# Reshaping a minibinder against FliW

A phenylalanine in a loop near the N-terminus is the landmark of this site on FliW, a flagellar assembly factor from Eubacteriales. The site also takes in two other stretches rich in loops and a helix near the C-terminus.

Target sequence: MVIQTTRFGEIEVDEKKIIEFEKGIPGIEELKRFIFLTPKESYPIFFLQSIDEKDIALPVVNPYDFKADYNPKVKESVFKEIEIESDEDILVLNVAVVPKDLKKMTVNLAAPILINIKKFKAKQVILDDKQYSIREPMYNMLVSLIQQGGKDDAGAVTQEG

Starting minibinder, 77 residues: LTEEEIEELKEEAKDYFEEEFDRELDYIEFLDIDDGVLAFEAYYYDEDRDITYYYVIFVFENDDGEYKFHAVMYFPN

The two are predicted to dock like this:
């Protein structure tokens, strides 16, 4: 199918890959259908584009690109709700705020979005443990990530004591 | 870095972007340098869609001393 979007113009959407948020996303609960967009010119920032609202595209990131030890404690009932059968089915995304001054960009580590990539069902989960920030600064982590991609061309660097 | 070196890197960043994404930038200017990482702000106007795309292009040296470029798209508020 083809949809119109304010930020990306006309895009072709594979209907089989439309992600459904049965109860919507907190703050925009009326919007239940999204497509995951990964433009090359925006890596490592991706987007969840609403199918039903042209103006809504949420910037999102894979938190493990930024914080390898990210370990959200998610209730088993969430996995049942989005029909997760295997860890391989799980994609984790976190919503980012990306202002014009990129040094002020933040990521909400306290409310990951879990996506079942086999069933295309998703939910944004508000974590209980308060370990993670709603507005974690991410500019330095982003810069480190892109520098690592440019520097990590072959071997691991090993320190010998 | 001198103003001349920054201007040279700006042209290289423009070339990188046009080769990588097949888009000719309508604007690119020096934004900042922080901890050895240079940044340029840029935009591209897509006439067919009537949409302006905004970027920051980061420039840094890899371990071999080569300049590497990385664009990140954003949408201004």
């Amino acid at each position: 199918m083809v949809i119109q979007t304010t930020r990306f113009g006309e895009i072709e959407v594979d209907e089989k890959k439309i992600i459904e948020f049965e109860k919507g996303i907190p703050g925009i609960e009326e919007l239940k259908r999204f497509i995951f967009l990964t433009p090359k010119e925006s890596y490592p920032i991706f987007f969840l584009q609403s199918i039903d609202e042209k103006d809504i595209a949420l910037p999102v990131v894979n938190p493990y690109d930024f914080k390898a030890d990210y370990n959200p404690k998610v209730k088993e009932s969430v996995f049942k709700e989005i029909e997760i059968e295997s860890d391989e089915d799980i994609l984790v995304l976190n919503v980012a705020v990306v202002p014009k001054d990129l040094k002020k960009m933040t990521v909400n580590l306290a409310a990951p979005i879990l996506i079942n990539i086999k069933k295309f069902k998703a939910k944004q989960v508000i974590l209980d443990d308060k370990q993670y920030s709603i507005r974690e600064p991410m500019y330095n982590m982003l810069v480190s990530l892109i520098q690592q991609g440019g520097k990590d061309d072959a071997g691991a660097v090993t320190q010998e004591g | 870095l001198t103003e001349e070196e920054i201007e040279e890197l700006k042209e290289e960043a423009k070339d990188y972007f046009e080769e990588e994404f097949d888009r000719e930038l309508d604007y690119i200017e020096f934004l900042d340098i922080d901890d050895g990482v240079l940044a340029f702000e840029a935009y591209y106007y897509d006439e067919d869609r009537d949409i302006t795309y905004y970027y920051v292009i980061f420039v840094f040296e890899n371990d071999d001393g080569e300049y590497k470029f990385h664009a990140v798209m954003y949408f201004p508020n």

Nothing here has been measured: all structures and outcomes are computational predictions. Each round modifies the running best and is compared with it. Replaced residues always belong to the binder, and the partners they touch belong to FliW.

## Round 1: Arg49→Leu/Asn77→Gln

Loop residue Arg49 grazes Phe8, Gly9 and Glu10, while terminal Asn77 has no steady partner. The predicted binding call for this pair is a loss. Leu49 rests on Gly9 and Gln77 skims Val97 through Lys100, perhaps too little to offset contacts lost elsewhere with Lys100 and Lys151.

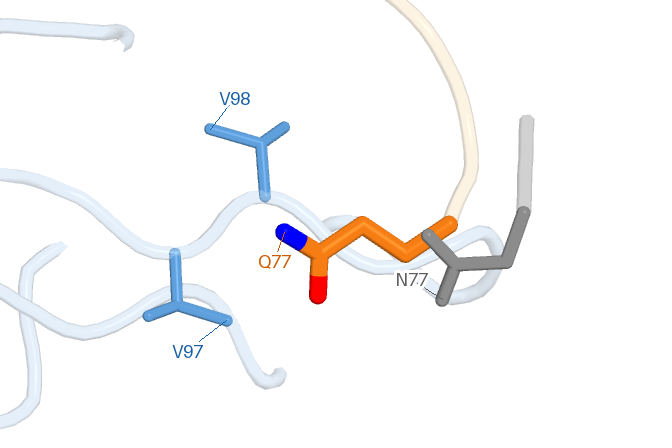
Asn77→Gln near Val97 and Val98, with the old side chain gray, the new one orange and target residues blue. Throughout, dashed lines are the polar contacts of just the one model drawn; only those that persist from model to model count as bonds in the text.

## Round 2: Val72→Leu/Met73→Tyr

On strand 4, Val72 brushes the stretch from Glu41 to Ile45, and Met73 pairs backbones with Glu41. For this variant, the modelled interface binds worse. Both new side chains gain contacts, but Tyr73 reaches Phe8 while the binder's Phe75 loses it, so the added ring may displace a useful one.

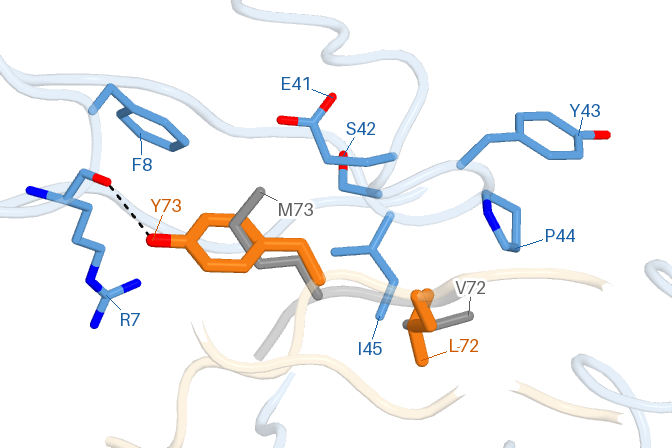
Val72→Leu/Met73→Tyr with target Arg7, Phe8 and Glu41 through Ile45.

## Round 3: Ile51→Val/Phe58→Ser/Glu61→Asp/Tyr74→Phe

On strand 3, Phe58 lies against helical Tyr139, Leu142 and Ile146, while Ile51 and Glu61 are peripheral. Loop residue Tyr74 touches Lys100 and Leu102.

This variant is predicted to be a far worse binder than the running best. Phe74 retains Leu102, but Ser58 hardly reaches Tyr139. Uncovering the helix's hydrophobic face is the likeliest cost.

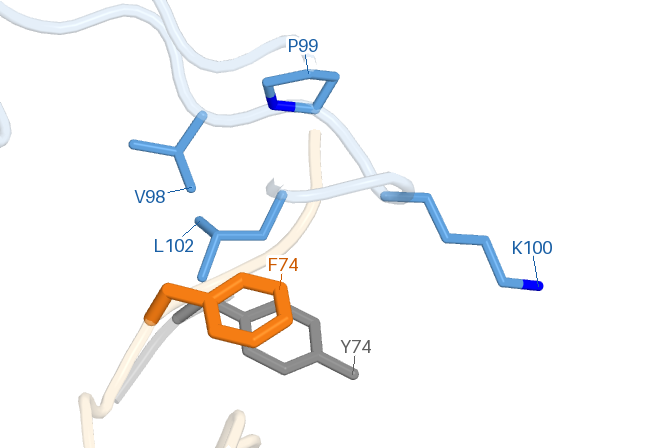
Tyr74→Phe beside target Val98, Pro99, Lys100 and Leu102.

## Round 4: Phe21→Leu/Asp34→Gly/Phe60→Tyr/Met73→Phe

Helical Phe21 meets Lys40 and Glu41, Asp34 on strand 1 forms a salt bridge with Lys103, Phe60 on strand 3 covers Ile146, Gln147 and Gly150, and Met73 touches Glu41 and Ser42.

With these replacements in place, predicted binding falls sharply. Phe73 reaches Phe8, but Gly34 gives up its salt bridge and the binder's Arg23 loses another with Glu41. Both losses plausibly contribute.

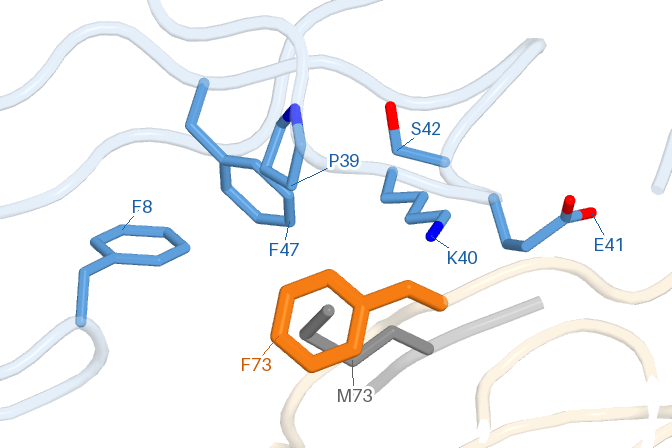
Met73→Phe among target Phe8, Glu41, Ser42 and Phe47.

## Round 5: Tyr55→Trp/Asp63→Thr/Tyr74→Lys/Phe75→Leu

Tyr55 on strand 3 touches Glu41. In the loops, Asp63 meets Lys151, Tyr74 meets Lys100 and Leu102, and Phe75 nestles against Arg7, Phe8 and Phe47.

The predicted call is greatly reduced binding. No reliable pose emerges, so there are no contacts to explain it, though removing adjacent aromatic rings is a reasonable suspect.

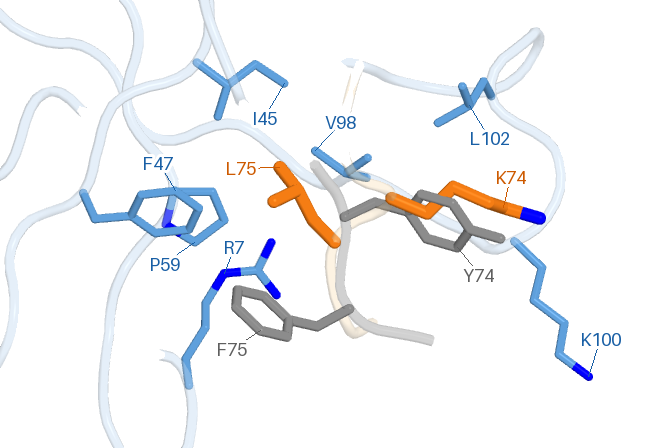
Tyr74→Lys/Phe75→Leu with target Arg7, Phe47, Lys100 and Leu102.

## Round 6: Arg23→Lys/Val37→Ala/Ile51→Val/Ala71→Arg

Loop residue Arg23 pairs with Glu41, and Val37 on strand 2 touches Val143. Ile51 and strand 4's Ala71 only skim FliW.

Under these replacements, predicted binding is worse. Arg71 takes over the salt bridge, Ala37 meets Gln147 instead of Val143, and the binder shifts. Relocating the charge may disturb the wider fit.

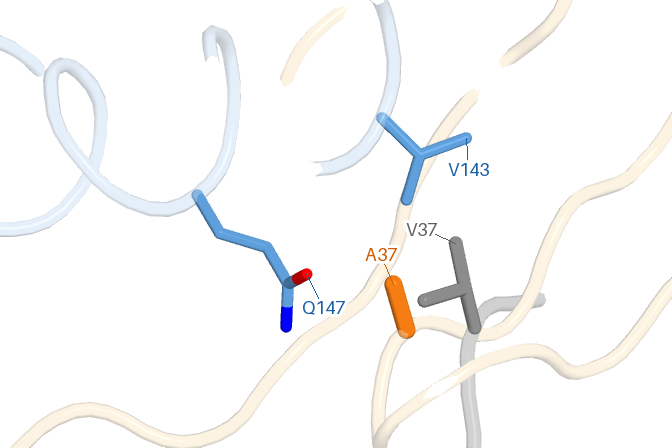
Val37→Ala near target Val143 and Gln147.

## Round 7: Phe58→His/Tyr74→Phe

Phe58 covers Tyr139, Leu142 and Ile146, and Tyr74 leans on Lys100 and Leu102. The computed binding call is a loss. Phe74 keeps both partners, whereas His58 hydrogen bonds to Tyr139 but loses Leu142. As with serine, a polar side chain seems poorly suited to this greasy patch.

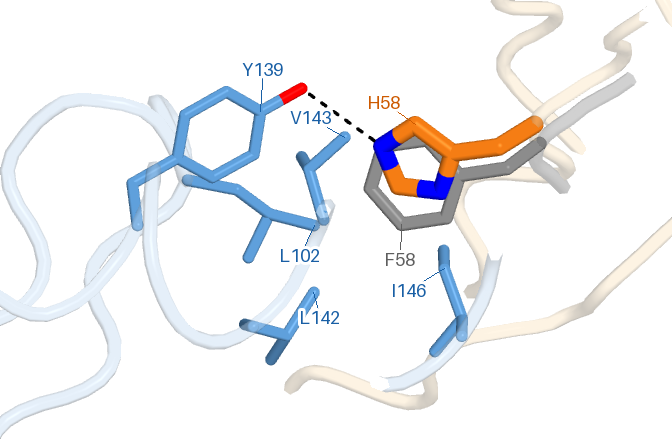
Phe58→His against target Tyr139, Leu142, Val143 and Ile146.

## Round 8: His70→Tyr/Phe75→Tyr

His70 on strand 4 hydrogen bonds to Tyr43's backbone and touches Ile146, while Phe75 sits against Arg7, Phe8 and Phe47. For this variant, the predicted interface binds far worse.

Tyr75 adds a hydrogen bond to Arg7's backbone, but Tyr70 loses Tyr43 and the pose moves. Accommodating either larger side chain could be responsible.

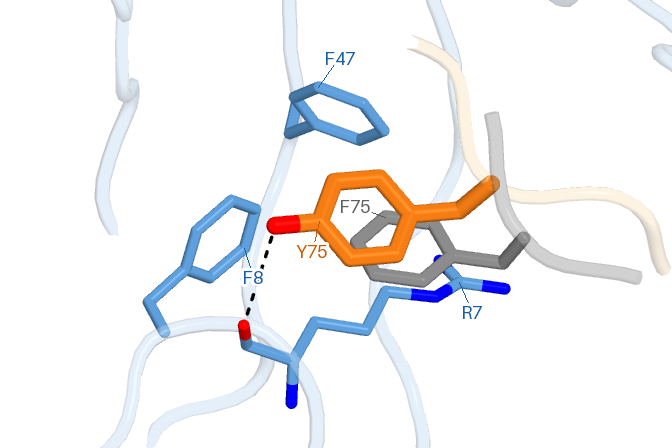
Phe75→Tyr beside target Arg7, Phe8 and Phe47.

## Round 9: Val37→Met/His70→Met/Val72→Leu/Phe75→Asp

Val37 touches Val143, His70 and Val72 lie by Tyr43, and Phe75 meets Phe8 and Phe47. This variant is expected to be a much worse binder than the running best. Its placement is too uncertain to read contacts, although aspartate would bring a charge against aromatic rings.

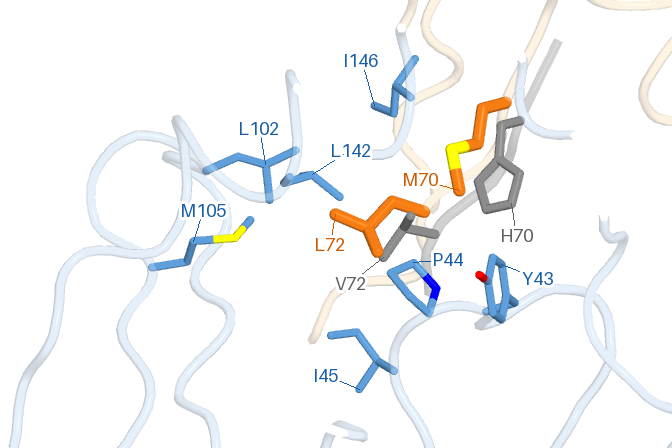
His70→Met/Val72→Leu near target Tyr43, Ile45, Leu142 and Ile146.

## Round 10: Leu31→Tyr/Asp32→Ser

On strand 1, Leu31 has no steady partner and Asp32 forms a salt bridge with Lys103. With this pair in place, predicted binding rises, and the variant becomes the running best.

Tyr31 lies against Leu102, Lys103 and Tyr139, hydrogen bonding to Asp101 and the backbone of Leu102 and Lys103. Ser32 hydrogen bonds to Tyr139. Together, they apparently repay the lost salt bridge by engaging both loop and helix.

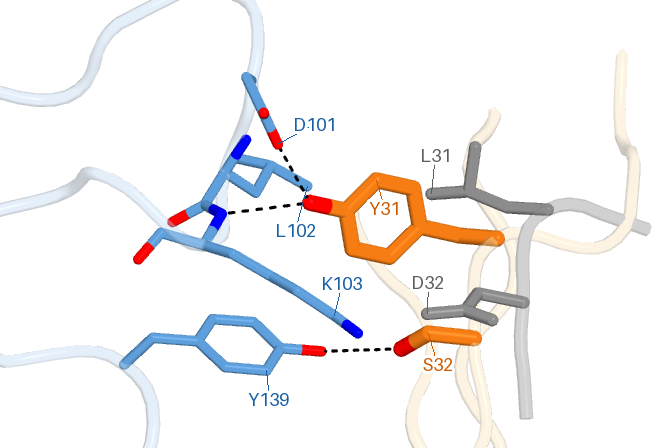
Leu31→Tyr/Asp32→Ser with target Asp101, Leu102, Lys103 and Tyr139.

## Round 11: Phe21→Leu/Glu41→Lys/Asn62→Lys/Pro76→Asp

Phe21 touches FliW's Glu41, while the binder's own Glu41, on strand 2, has no steady partner. Asn62 on strand 3 grazes Gly150, and loop residue Pro76 meets Lys100.

The predicted call is strongly reduced binding. Asp76 keeps Lys100, but Leu21 disengages and neither lysine finds a partner. Losing proline's rigidity might also hurt.

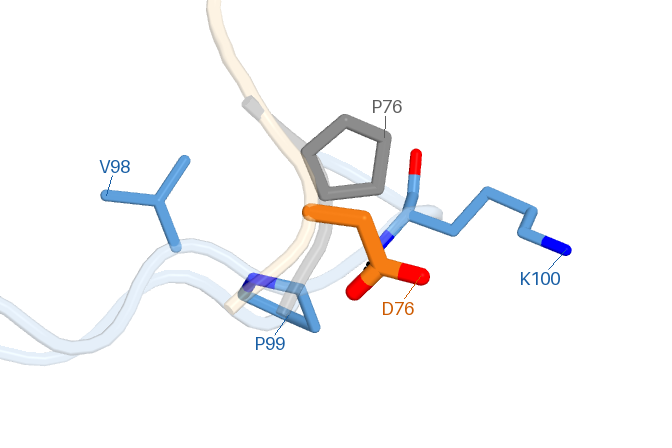
Pro76→Asp beside target Val98, Pro99 and Lys100.

## Round 12: Glu41→Gln/Arg49→Lys/Ile51→Phe/Glu61→Asp

Ile51 rests on Arg7, and the binder's Glu41, Arg49 and Glu61 make little or no contact. Under these replacements, modelled binding is worse. Phe51 adds Thr6, but the binder's Tyr31 and Ser32 both release Tyr139. The local contacts do not explain that distant loss.

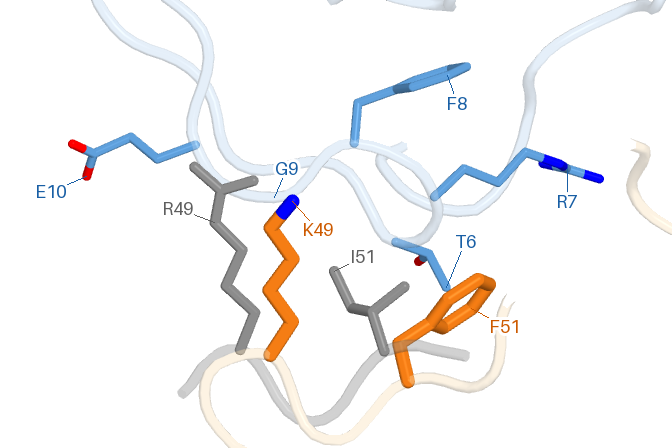
Arg49→Lys/Ile51→Phe along target Thr6 through Glu10.

## Round 13: Tyr53→His/Asp63→Glu/His70→Asn/Val72→Glu

Tyr53 on strand 3 skims Arg7 and Phe8, and Asp63 grazes Lys151. His70 bonds to Tyr43's backbone, and Val72 now sits against Tyr43, Pro44 and Ile45.

The predicted binding call is a large loss, with no dependable pose. Burying glutamate on Val72's nonpolar patch is one possible cause.

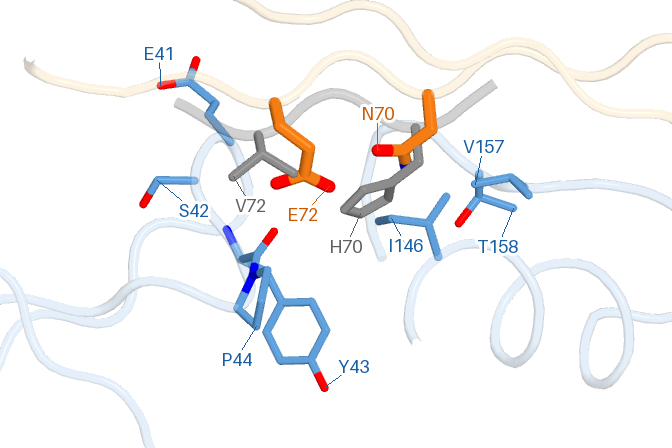
His70→Asn/Val72→Glu near target Tyr43, Pro44 and Ile146.

## Round 14: Phe60→Thr/Phe75→Met

Phe60 covers Ile146, Gln147 and Gly150, and Phe75 meets Arg7, Phe8 and Phe47. For this variant, the computed interface binds worse. Met75 keeps the same partners, whereas Thr60 scarcely reaches the helix. Lost coverage there is the visible cost, though methionine may also fit less snugly than a ring.

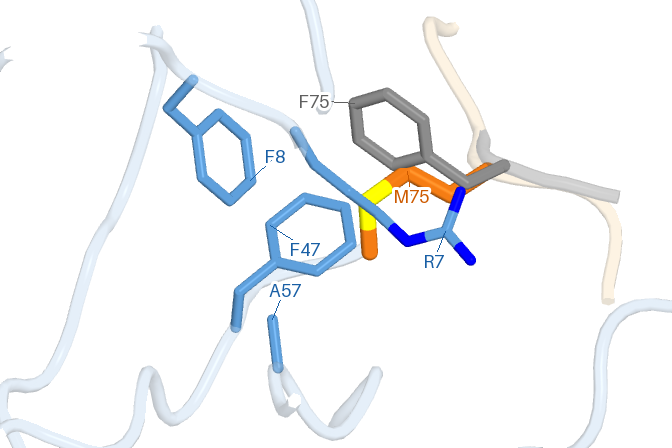
Phe75→Met beside target Arg7, Phe8 and Phe47.

## Round 15: Phe21→Arg/Val56→Met

Phe21 touches FliW's Glu41, and Val56 on strand 3 touches Leu102. This variant is predicted to be about as good a binder as the running best, which stays unchanged.

Met56 keeps Leu102 and Arg21 adds a salt bridge to Glu41. The binder's Glu20 loses its bridge with Lys40, so the changes may cancel.

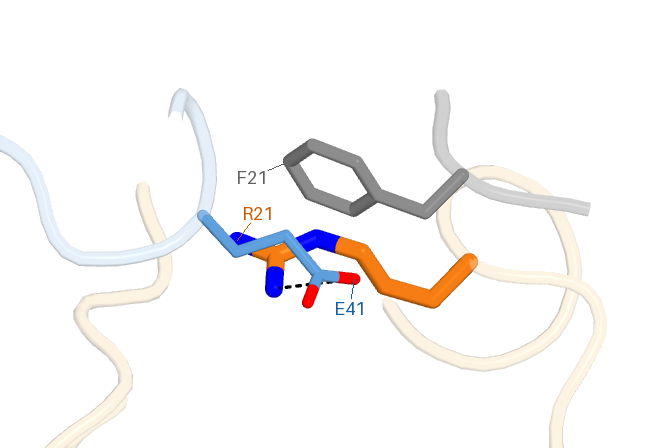
Phe21→Arg beside target Glu41.

## Round 16: Tyr31→Trp/Asp35→Ser/Arg49→Asp/Phe60→Tyr

Tyr31 hydrogen bonds along Asp101 to Lys103, Phe60 covers the helix, and loop residues Asp35 and Arg49 only graze FliW. With these replacements in place, predicted binding falls.

Trp31 preserves the packing but none of the hydrogen bonds, suggesting that tyrosine's hydroxyl helps. Tyr60 also loses Gln147, so the blame may be shared.

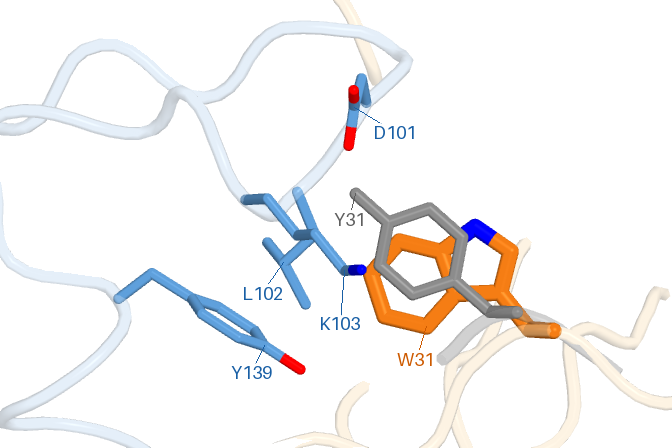
Tyr31→Trp with target Asp101, Leu102, Lys103 and Tyr139.

## Round 17: Phe21→Ile/Arg49→Lys/Tyr74→Asp/Phe75→Arg

Phe21 touches FliW's Glu41, Arg49 skims Phe8, Tyr74 meets Val98 and Leu102, and Phe75 meets Arg7, Phe8 and Phe47. The predicted call is greatly reduced binding.

The binder shifts, Asp74 retains only glancing contact, and Arg75 leaves the aromatic patch to sit near positively charged Lys100. Lost hydrophobic packing and repulsion probably both matter.

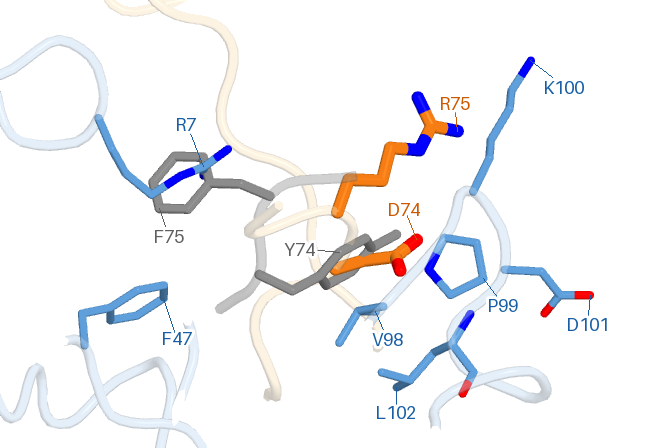
Tyr74→Asp/Phe75→Arg near target Arg7, Phe47, Lys100 and Leu102.

## Round 18: Ile33→Tyr/His70→Lys/Tyr74→Phe/Asn77→Gln

Ile33 on strand 1 has no steady partner, His70 engages Tyr43 and Ile146, Tyr74 touches Val98 and Leu102, and Asn77 pairs backbones with Val98. Under these replacements, predicted binding is better, and this becomes the running best.

Phe74 settles among Ile45, Leu102, Met105 and Leu142, a nonpolar pocket where a hydroxyl would probably be costly. Lys70 keeps Ile146, Gln77 keeps the backbone pairing, and Tyr33 remains unengaged. Phe74 is a tempting explanation, but it is never tested alone and misses this pocket in rounds 3 and 7.

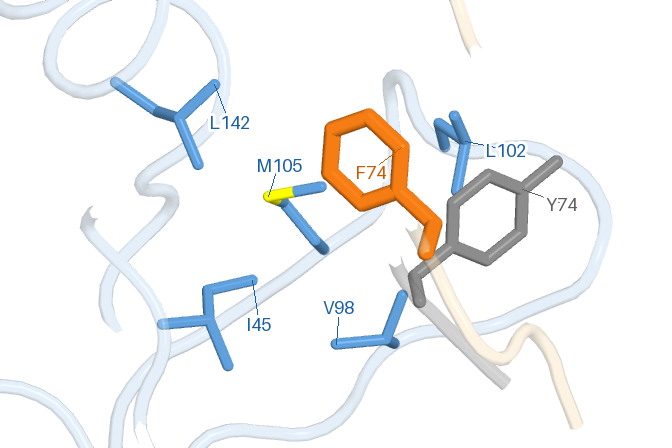
Tyr74→Phe among target Ile45, Val98, Leu102, Met105 and Leu142.

## Round 19: Phe60→Arg/Val72→Lys/Phe75→Gln/Pro76→Leu

Phe60 covers Val143, Ile146 and Gln147, Val72 touches Ser42 and Ile146, Phe75 holds its aromatic patch, and Pro76 meets Lys100 and Leu102.

The predicted binding call is a large loss. No convincing complex forms, plausibly because charged or polar groups replace so much hydrophobic surface.

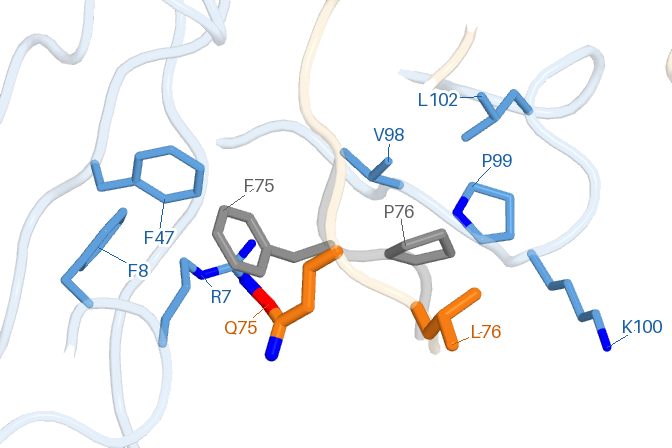
Phe75→Gln/Pro76→Leu with target Arg7, Phe8, Phe47, Lys100 and Leu102.

## What FliW wants from a binder

The overall best is the round 18 design, carrying Leu31→Tyr/Asp32→Ser/Ile33→Tyr/His70→Lys/Tyr74→Phe/Asn77→Gln. It is predicted to bind far better than the start, with a confidently modelled interface.

Final sequence: LTEEEIEELKEEAKDYFEEEFDRELDYIEFYSYDDGVLAFEAYYYDEDRDITYYYVIFVFENDDGEYKFKAVMFFPQ

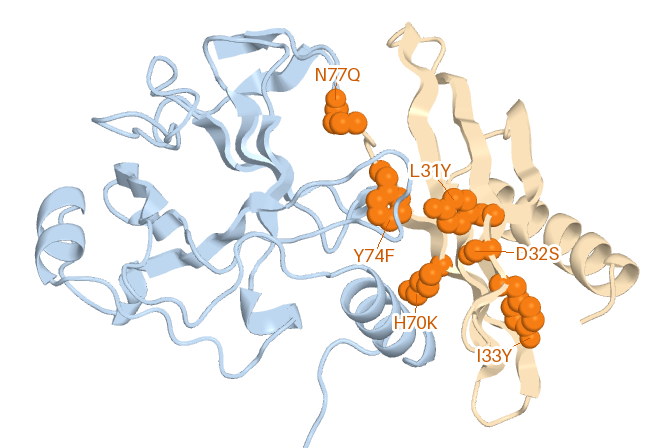
The final complex, with FliW pale blue, the binder pale orange and side chains that differ from the start as orange spheres.

The predictions favor phenylalanine at binder positions 58 and 60 over FliW's helix, at 75 against Arg7, Phe8 and Phe47, and at 74 in the pocket around Leu102. Tyrosine at 31 offers both packing and a hydrogen bond to that loop, and a compact valine suits 72.

Around this core, they favor keeping the binder's Arg23 and Asp34 salt bridges to Glu41 and Lys103, and the backbone pairing of Met73 with Glu41 and Gln77 with Val98.

They disfavor small or polar side chains at 58 and 60, charges at 72, 74 and 75, and aromatic rings at 73. Every variant that replaces Phe75 is predicted to bind worse. Because replacements always come in groups, these preferences are inferences, and a new hydrogen bond or salt bridge does not by itself promise stronger predicted binding.